Substitutions in a minibinder for S-adenosylmethionine decarboxylase

The target is a bacterial S-adenosylmethionine decarboxylase proenzyme.

Target sequence: MDLLSSRSRGGCNGNVQFDLDMVTYEREKRSVMNTLGRHILGDLWNCDVSCLEDIDYVEKLFVRAALKAGAEVREVAFHKFAPQGVSGVVLISESHLTIHSFPEHGYASIDIYTCGDHLQPEEAFHTIVEGLKCRKYDINEIRRGAVFNT

Starting binder sequence: GLKLTKEEKEDLADRALFNAKYYQKYMGPEDEVPIQKPSEDLKLLIKAIRYARKNKIDNKEDYESSKKEVLKFLNKQ

Predicted starting complex, target first:
């Protein structure tokens, strides 16, 4: 599904999309193939509160998620805040994974930003969802760093 | 062919030991390094990580000895 057209909005997107010529096709193909990074944004609701509060568990989970995605870990920094909540980052050669947890809402906002075709960020996302026992989530992916003139 | 300087090899060894400990701690022994289509530099890192894991090179007691083992491996590549 291509979000660019806002075609999520229904079938009244006209025949213009079906009239793409070869020049338009090649431009769209080049645009998709020439982004520097994938940025997955996750809103995780109804998570296990005890997991969200446990800084050691969250660190383990996020490092494991980075490794399962095929990332090289460079630095790990996690902090527990008063009165509650964990914020953390796993810095990877190919960008990062982060979390900000809100145990009082059973919620965590996460992001997984990866650069490189050797990575499988979907594996990281699924690992995190399973590890937090998340029962409801929203996911959005943003392609970053369009490179059209290389 | 990839030719690395002494400093680049030492950096690669440090990175391999750093990541190998996380694999040992958080991943199963049968879990592979799941990197797809690696660059030549990344291929060397993967080999060094696998070497450190297979030989259970642990940086807990003597980091310099562990690093020398990984450097010795890298010099043969």
């Amino acid at each position: 599904m291509d979000l660019l057209s806002s075609r999520s909005r229904g079938g009244c997107n006209g025949n213009v999309q079906f009239d793409l010529d070869m020049v338009t096709y090649e431009r769209e193909k080049r645009s998709v193939m020439n982004t520097l990074g994938r940025h997955i944004l996750g809103d995780l609701w109804n998570c296990d509160v005890s997991c969200l509060e446990d800084i050691d568990y969250v660190e383990k989970l996020f490092v494991r998620a980075a490794l399962k995605a095929g990332a090289e870990v460079r630095e790990v920094a996690f902090h527990k805040f008063a009165p509650q909540g964990v914020s953390g980052v796993v810095l990877i050669s190919e960008s990062h994974l982060t979390i900000h947890s809100f145990p009082e809402h059973g919620y965590a906002s996460i992001d997984i930003y990866t650069c490189g075709d050797h990575l499988q960020p979907e594996e990281a996302f699924h690992t995190i969802v399973e590890g937090l026992k998340c029962r409801k989530y929203d996911i959005n992916e943003i392609r970053r760093g369009a490179v059209f003139n290389t | 062919g990839l030719k690395l300087t002494k400093e680049e090899k030492e950096d690669l060894a440090d990175r391999a030991l750093f990541n190998a400990k996380y694999y040992q701690k958080y991943m199963g022994p049968e879990d592979e390094v799941p990197i797809q289509k690696p660059s030549e530099d990344l291929k060397l890192l993967i080999k060094a990580i696998r070497y450190a894991r297979k030989n259970k090179i642990d940086n807990k007691e003597d980091y310099e000895s562990s690093k020398k083992e990984v450097l010795k491996f890298l010099n043969k590549q």

All structures and outcomes are computed rather than measured, with each effect judged by comparing predicted interfaces.

What happens when the starting binder takes Tyr23Met in helix 1, Gln36Phe in the following loop and Leu45Ile in helix 2?

Prediction: Binding is predicted to be weaker, so the starting design remains the template, the best design so far. In it, Tyr23 rests on the target's Leu67, Leu45 meets target Glu72, and Gln36 hydrogen-bonds with target His118 and Gln120. The variant cannot be placed reliably, and no single substitution can be blamed.

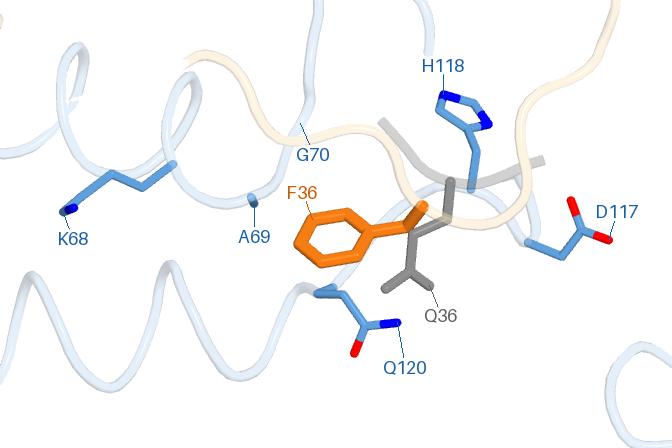
Gln36Phe is shown with the old side chain in gray, the new one in orange, and target residues including Gly70, His118 and Gln120 in blue. The close-ups each come from a single predicted structure, whose polar contacts are dashed; only those that persist from model to model count as bonds in the text.

How does Phe18Arg, in helix 1, compare with the template?

Prediction: Predicted binding is about the same, and the template stays. Phe18 lies against the target's Val73 and Arg74. Arginine gives up Val73 and forms a salt bridge with target Glu72, but its positive charge sits near that of Arg74, so gain and cost may cancel.

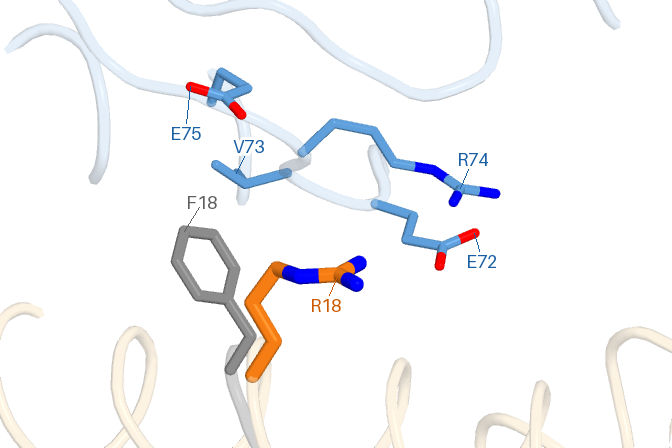
Phe18Arg is shown with target Glu72, Val73, Arg74 and Glu75.

What does Ile46Phe do in helix 2?

Prediction: It strengthens predicted binding, and this variant becomes the template. Ile46 has no lasting contact with the target, whereas phenylalanine just reaches the target's Gly70 and Ala71. The longer side chain may fill space beside this loop, though such light contact is only a partial explanation.

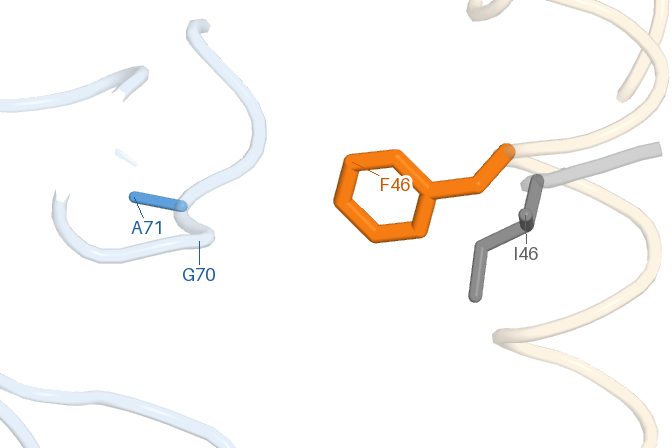
Ile46Phe appears beside target Gly70 and Ala71.

What follows from Asn19Tyr in helix 1?

Prediction: Modelled binding is much weaker. Asn19 fits against the target's Glu72 and Val73 and hydrogen-bonds to the Val73 backbone. With tyrosine, no dependable bound arrangement emerges. Its large ring probably cannot fit where the short amide reaches the target's main chain.

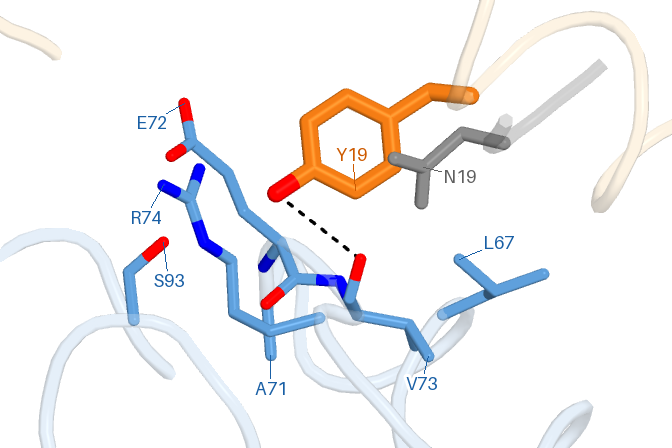
Asn19Tyr is drawn with target residues including Leu67, Glu72 and Val73.

How does the binder respond to Leu42Thr in helix 2?

Prediction: Expected binding is essentially unchanged, and leucine is retained. Both side chains lean on the target's His118, which suggests that this contact can be made by a smaller, more polar residue too.

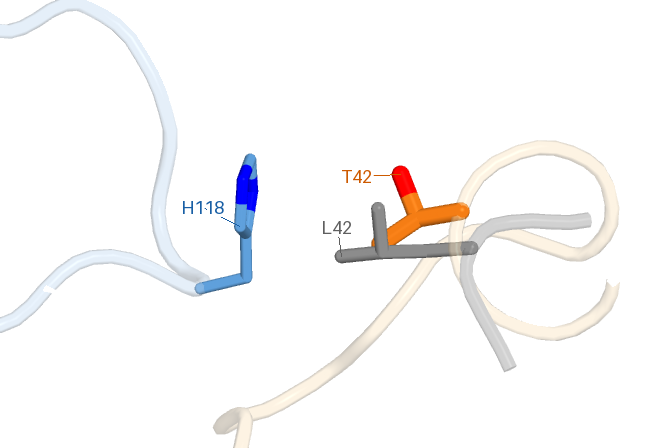
Leu42Thr is shown next to target His118.

What is the effect of Asn19Ile in helix 1?

Prediction: Predicted binding is far weaker. The template's hydrogen bond to the target's Val73 backbone depends on a polar side chain, and the variant has no trustworthy placement. Isoleucine is close to asparagine in size, so the missing amide or the branched shape is a likelier cause than bulk alone.

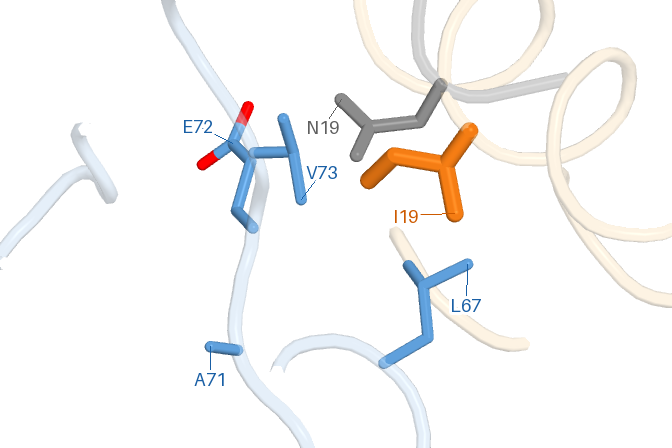
Asn19Ile appears with target Leu67, Ala71, Glu72 and Val73.

What about Ile35Tyr, in the loop after helix 1?

Prediction: This variant is predicted to bind more weakly. Ile35 touches the target's His118, while tyrosine finds no stable partner. The backbone hydrogen bond between the binder's Gln36 and His118 also disappears, so the ring may displace this stretch of loop.

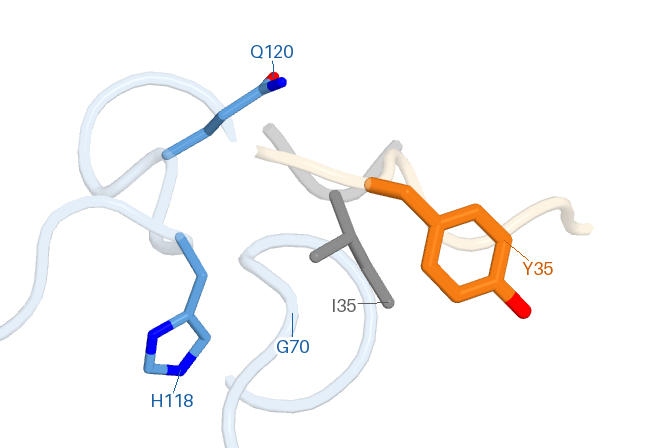
Ile35Tyr is shown with target Gly70, His118 and Gln120.

How do Asn19Ser in helix 1, Asp31Tyr in the loop and Phe46Leu in helix 2 fare together?

Prediction: Computed binding is weaker. Ser19 only grazes the target's Glu72 and Val73, without asparagine's hydrogen bond. Asp31 forms salt bridges with target Arg64 and Lys68, whereas uncharged Tyr31 merely rests on Lys68. Leu46 loses phenylalanine's light touch on target Gly70 and Ala71. Any of these losses could contribute.

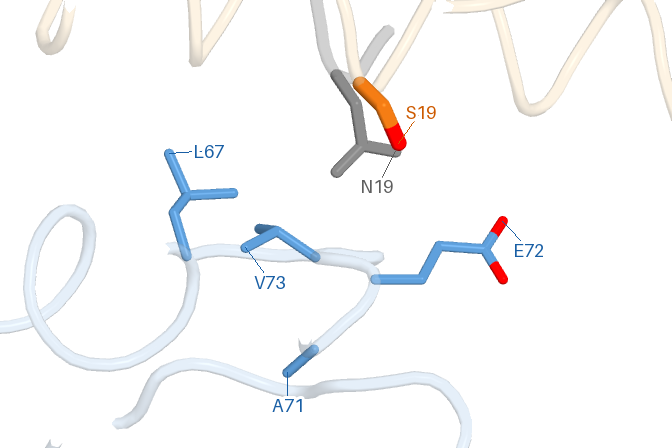
Asn19Ser is drawn beside target Leu67, Ala71, Glu72 and Val73.

What comes of Leu45His in helix 2?

Prediction: Much weaker binding is expected. Leu45 sits against the target's Glu72, and the histidine variant yields no reliable complex to inspect. A glutamate has a nonpolar stem as well as a charged tip, and leucine may suit that stem better than a polar ring does.

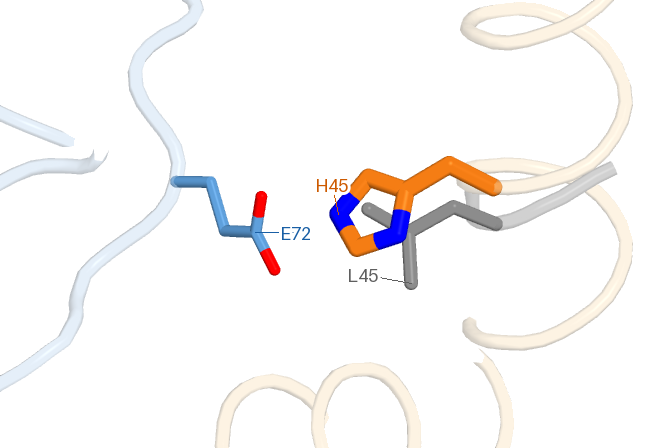
Leu45His appears next to target Glu72.

How does the loop substitution Val33Leu turn out?

Prediction: It weakens predicted binding. Val33 brushes the target's Leu67, Lys68 and Gly70, but leucine, although longer, holds no steady contact. These faint contacts explain little, and valine's branching may instead matter for the loop's shape.

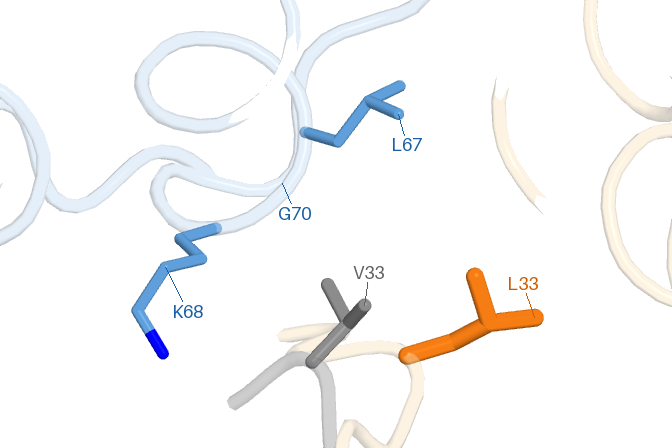
Val33Leu is shown with target Leu67, Lys68 and Gly70.

What if helix 1 carries Phe18Ala, Asn19Gly and Tyr23Phe at once?

Prediction: The combination gives weaker modelled binding. Ala18 and Gly19 lose the contacts that Phe18 and Asn19 make along the target's Glu72 to Arg74, while Phe23 still meets target Leu67. The binder's Arg15 also stops packing against target Glu72 and Arg74, and its Tyr22 leaves target Val63. The shortened side chains are plausible causes, though neither is isolated.

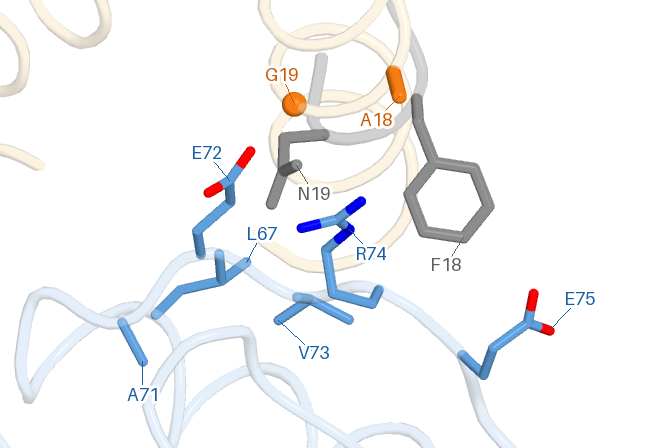
Asn19Gly and Phe18Ala are drawn with target residues including Glu72, Val73 and Arg74.

What does Tyr26Gln, late in helix 1, do?

Prediction: Binding is predicted to be far weaker. Tyr26 lies on the target's Lys60 and Val63, hydrogen-bonds to target Glu59, and bonds through its own backbone to target Arg64. The variant's position is uncertain. Glutamine can form hydrogen bonds, but probably lacks the reach and broad surface that tyrosine offers this target helix.

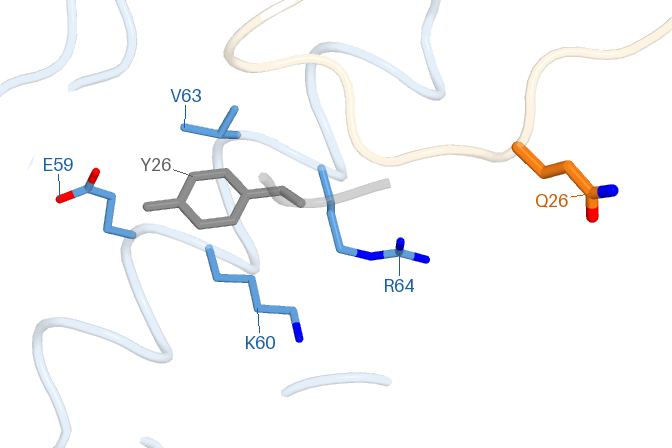
Tyr26Gln is laid onto the template's pose beside target Glu59, Lys60, Val63 and Arg64.

What results from Asn19Gly and Tyr26Gln in helix 1 with Gln36Ser in the loop?

Prediction: Predicted binding is much weaker. The substitutions affect residues that hydrogen-bond to the target's Val73, Glu59 and His118, respectively, and no convincing complex is obtained. Tyr26Gln causes a large loss alone and could be sufficient here, leaving the share of the others unknown.

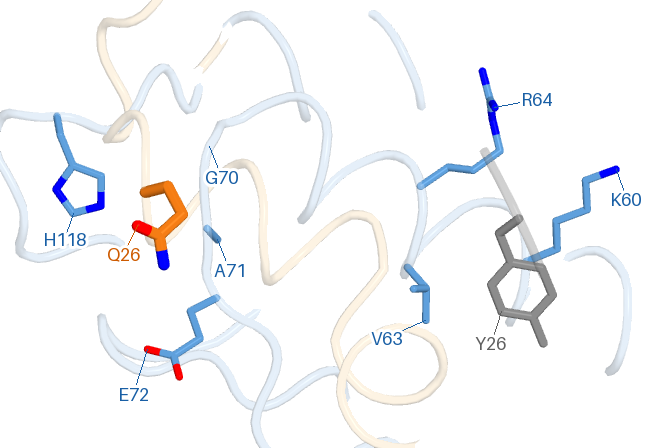
Tyr26Gln in this variant is overlaid on the template's pose, with target residues including Lys60, Val63 and Arg64.

How does Pro38Gly, in the loop before helix 2, compare?

Prediction: Predicted binding is much stronger, making this the new template. Pro38 has no steady target contact, and glycine only skims the target's His118. Elsewhere, the binder's Gln36 trades its backbone bond with His118 and its contact with target Gln120 for a hydrogen bond to the target's Gly70 backbone. Binder Phe46 also gains contact with target Glu72. Replacing rigid proline with flexible glycine may let the loop settle into a better fit.

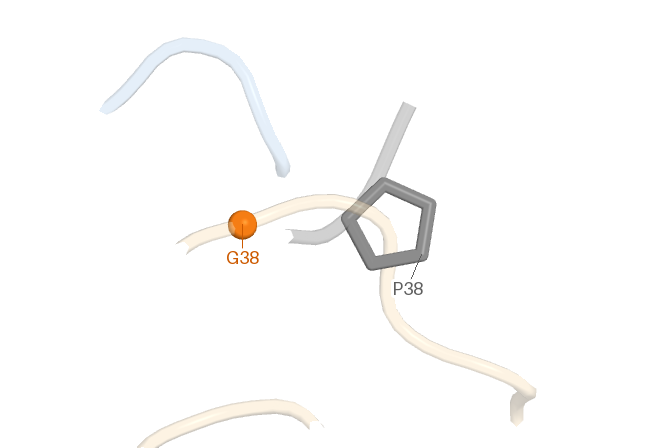
Pro38Gly is shown with no target residue near enough to be drawn.

What does Asn19Ser do on its own in helix 1?

Prediction: Against this template, computed binding is far weaker. Serine makes only faint contact with the target's Glu72 and Val73 and loses the hydrogen bond to the Val73 backbone. The binder's Arg15 no longer packs against target Arg74 either. Polarity alone seems insufficient, presumably because serine is too short.

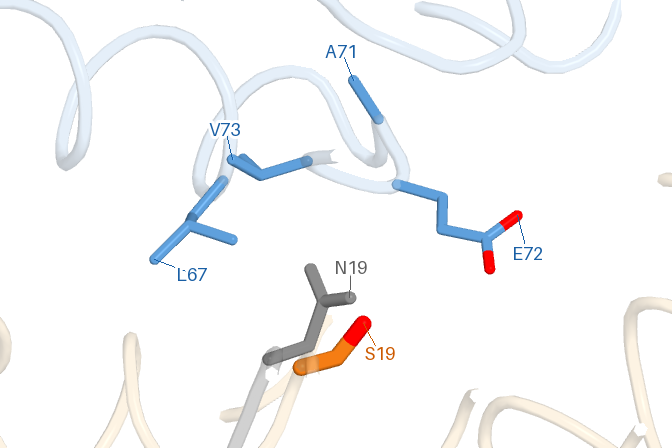
Asn19Ser appears with target Leu67, Ala71, Glu72 and Val73.

What happens with Tyr22Leu in helix 1, Asp41Glu in helix 2 and Ser65Lys in helix 3?

Prediction: Stronger binding is predicted, and all three enter the template. Tyr22 contacts the target's Val63 and Val76, while leucine contacts Val63 and Val73. Binder positions 41 and 65 make no steady target contact before or after. Leucine may nest better between the valines, but its effect cannot be separated from theirs.

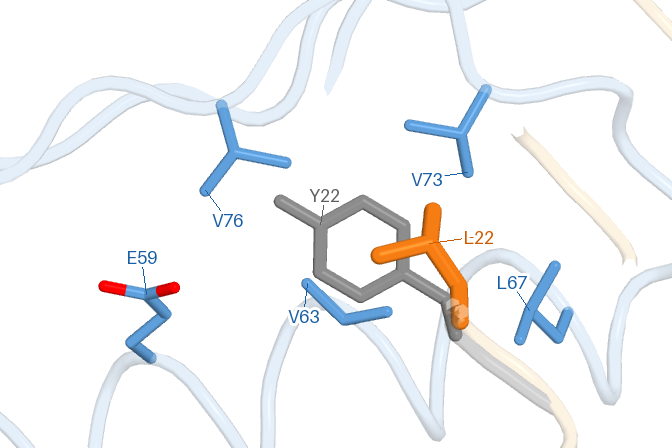
Tyr22Leu is drawn with target residues including Val63, Val73 and Val76.

What is the outcome of Phe18Tyr in helix 1?

Prediction: Modelled binding holds about level, and the template keeps phenylalanine. Either ring lies against the target's Val73 and Arg74, and the added hydroxyl gains no new interaction.

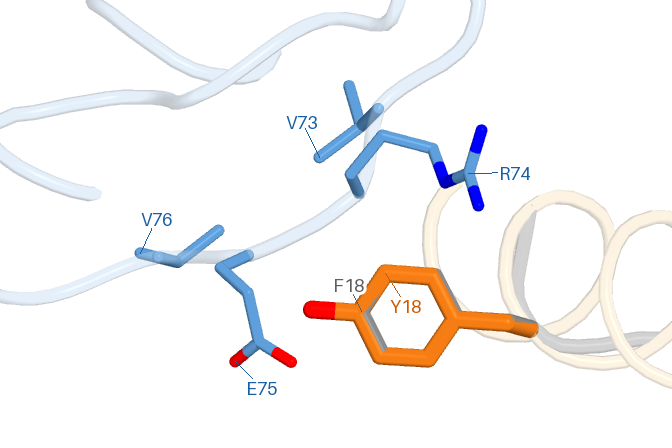
Phe18Tyr is shown beside target Val73, Arg74, Glu75 and Val76.

How does Met27Trp, just after helix 1, fare?

Prediction: It makes predicted binding much weaker. Met27 rests on the target's Arg64 and Leu67. Tryptophan keeps these and adds target Lys68, and the binder's Pro34 gains contact with target Gly70. However, binder Asp31 loses its salt bridges to Arg64 and Lys68. The bulky ring may disrupt charge pairs worth more than the added packing.

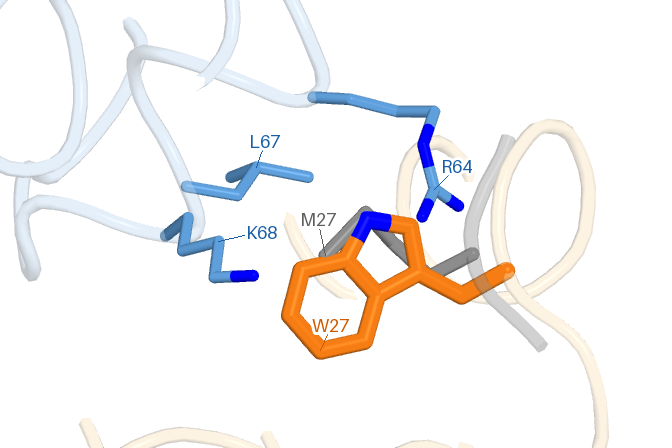
Met27Trp appears with target Arg64, Leu67 and Lys68.

Which design is best overall?

It is the variant carrying Tyr22Leu, Pro38Gly, Asp41Glu, Ile46Phe and Ser65Lys. Its predicted binding is much stronger than that of the starting design, and its interface is modelled with confidence.

Final binder sequence: GLKLTKEEKEDLADRALFNAKLYQKYMGPEDEVPIQKGSEELKLLFKAIRYARKNKIDNKEDYEKSKKEVLKFLNKQ

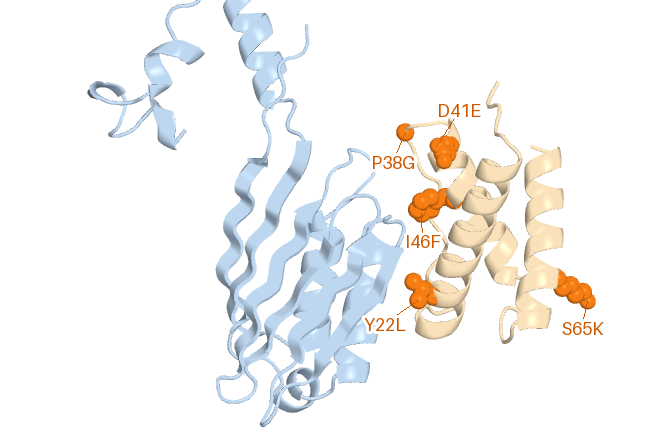
The whole final complex shows the target in pale blue and the binder in pale orange, with side chains that differ from the start as orange spheres.

What does this target want from a binder?

The predictions favor a helix that spans the target's helical face from Glu59 to Lys68 and its stretch from Glu72 to Arg74. On the binder, the clearest needs are asparagine at 19, to bond with the target's Val73 backbone, and tyrosine at 26, to combine packing with a bond to target Glu59. Binder Leu22 and Tyr23 cover the target's nonpolar Val63, Val73 and Leu67, while binder Arg15 pairs with target Glu72.

Beyond that helix, the predictions favor methionine at binder position 27, an aspartate at 31 facing the target's Arg64 and Lys68, and glycine at 38, with binder Gln36 reaching the target's Gly70 backbone. Helix 2 does best with hydrophobic Leu45 and Phe46. There is some freedom at binder position 18, which accepts tyrosine or arginine, and at 42, which accepts threonine.

The binder substitutions to avoid, by these predictions, are tyrosine, isoleucine or serine at 19, glutamine at 26, histidine at 45, and the larger loop side chains tried at 27, 33 and 35, even where one of them touches more of the target.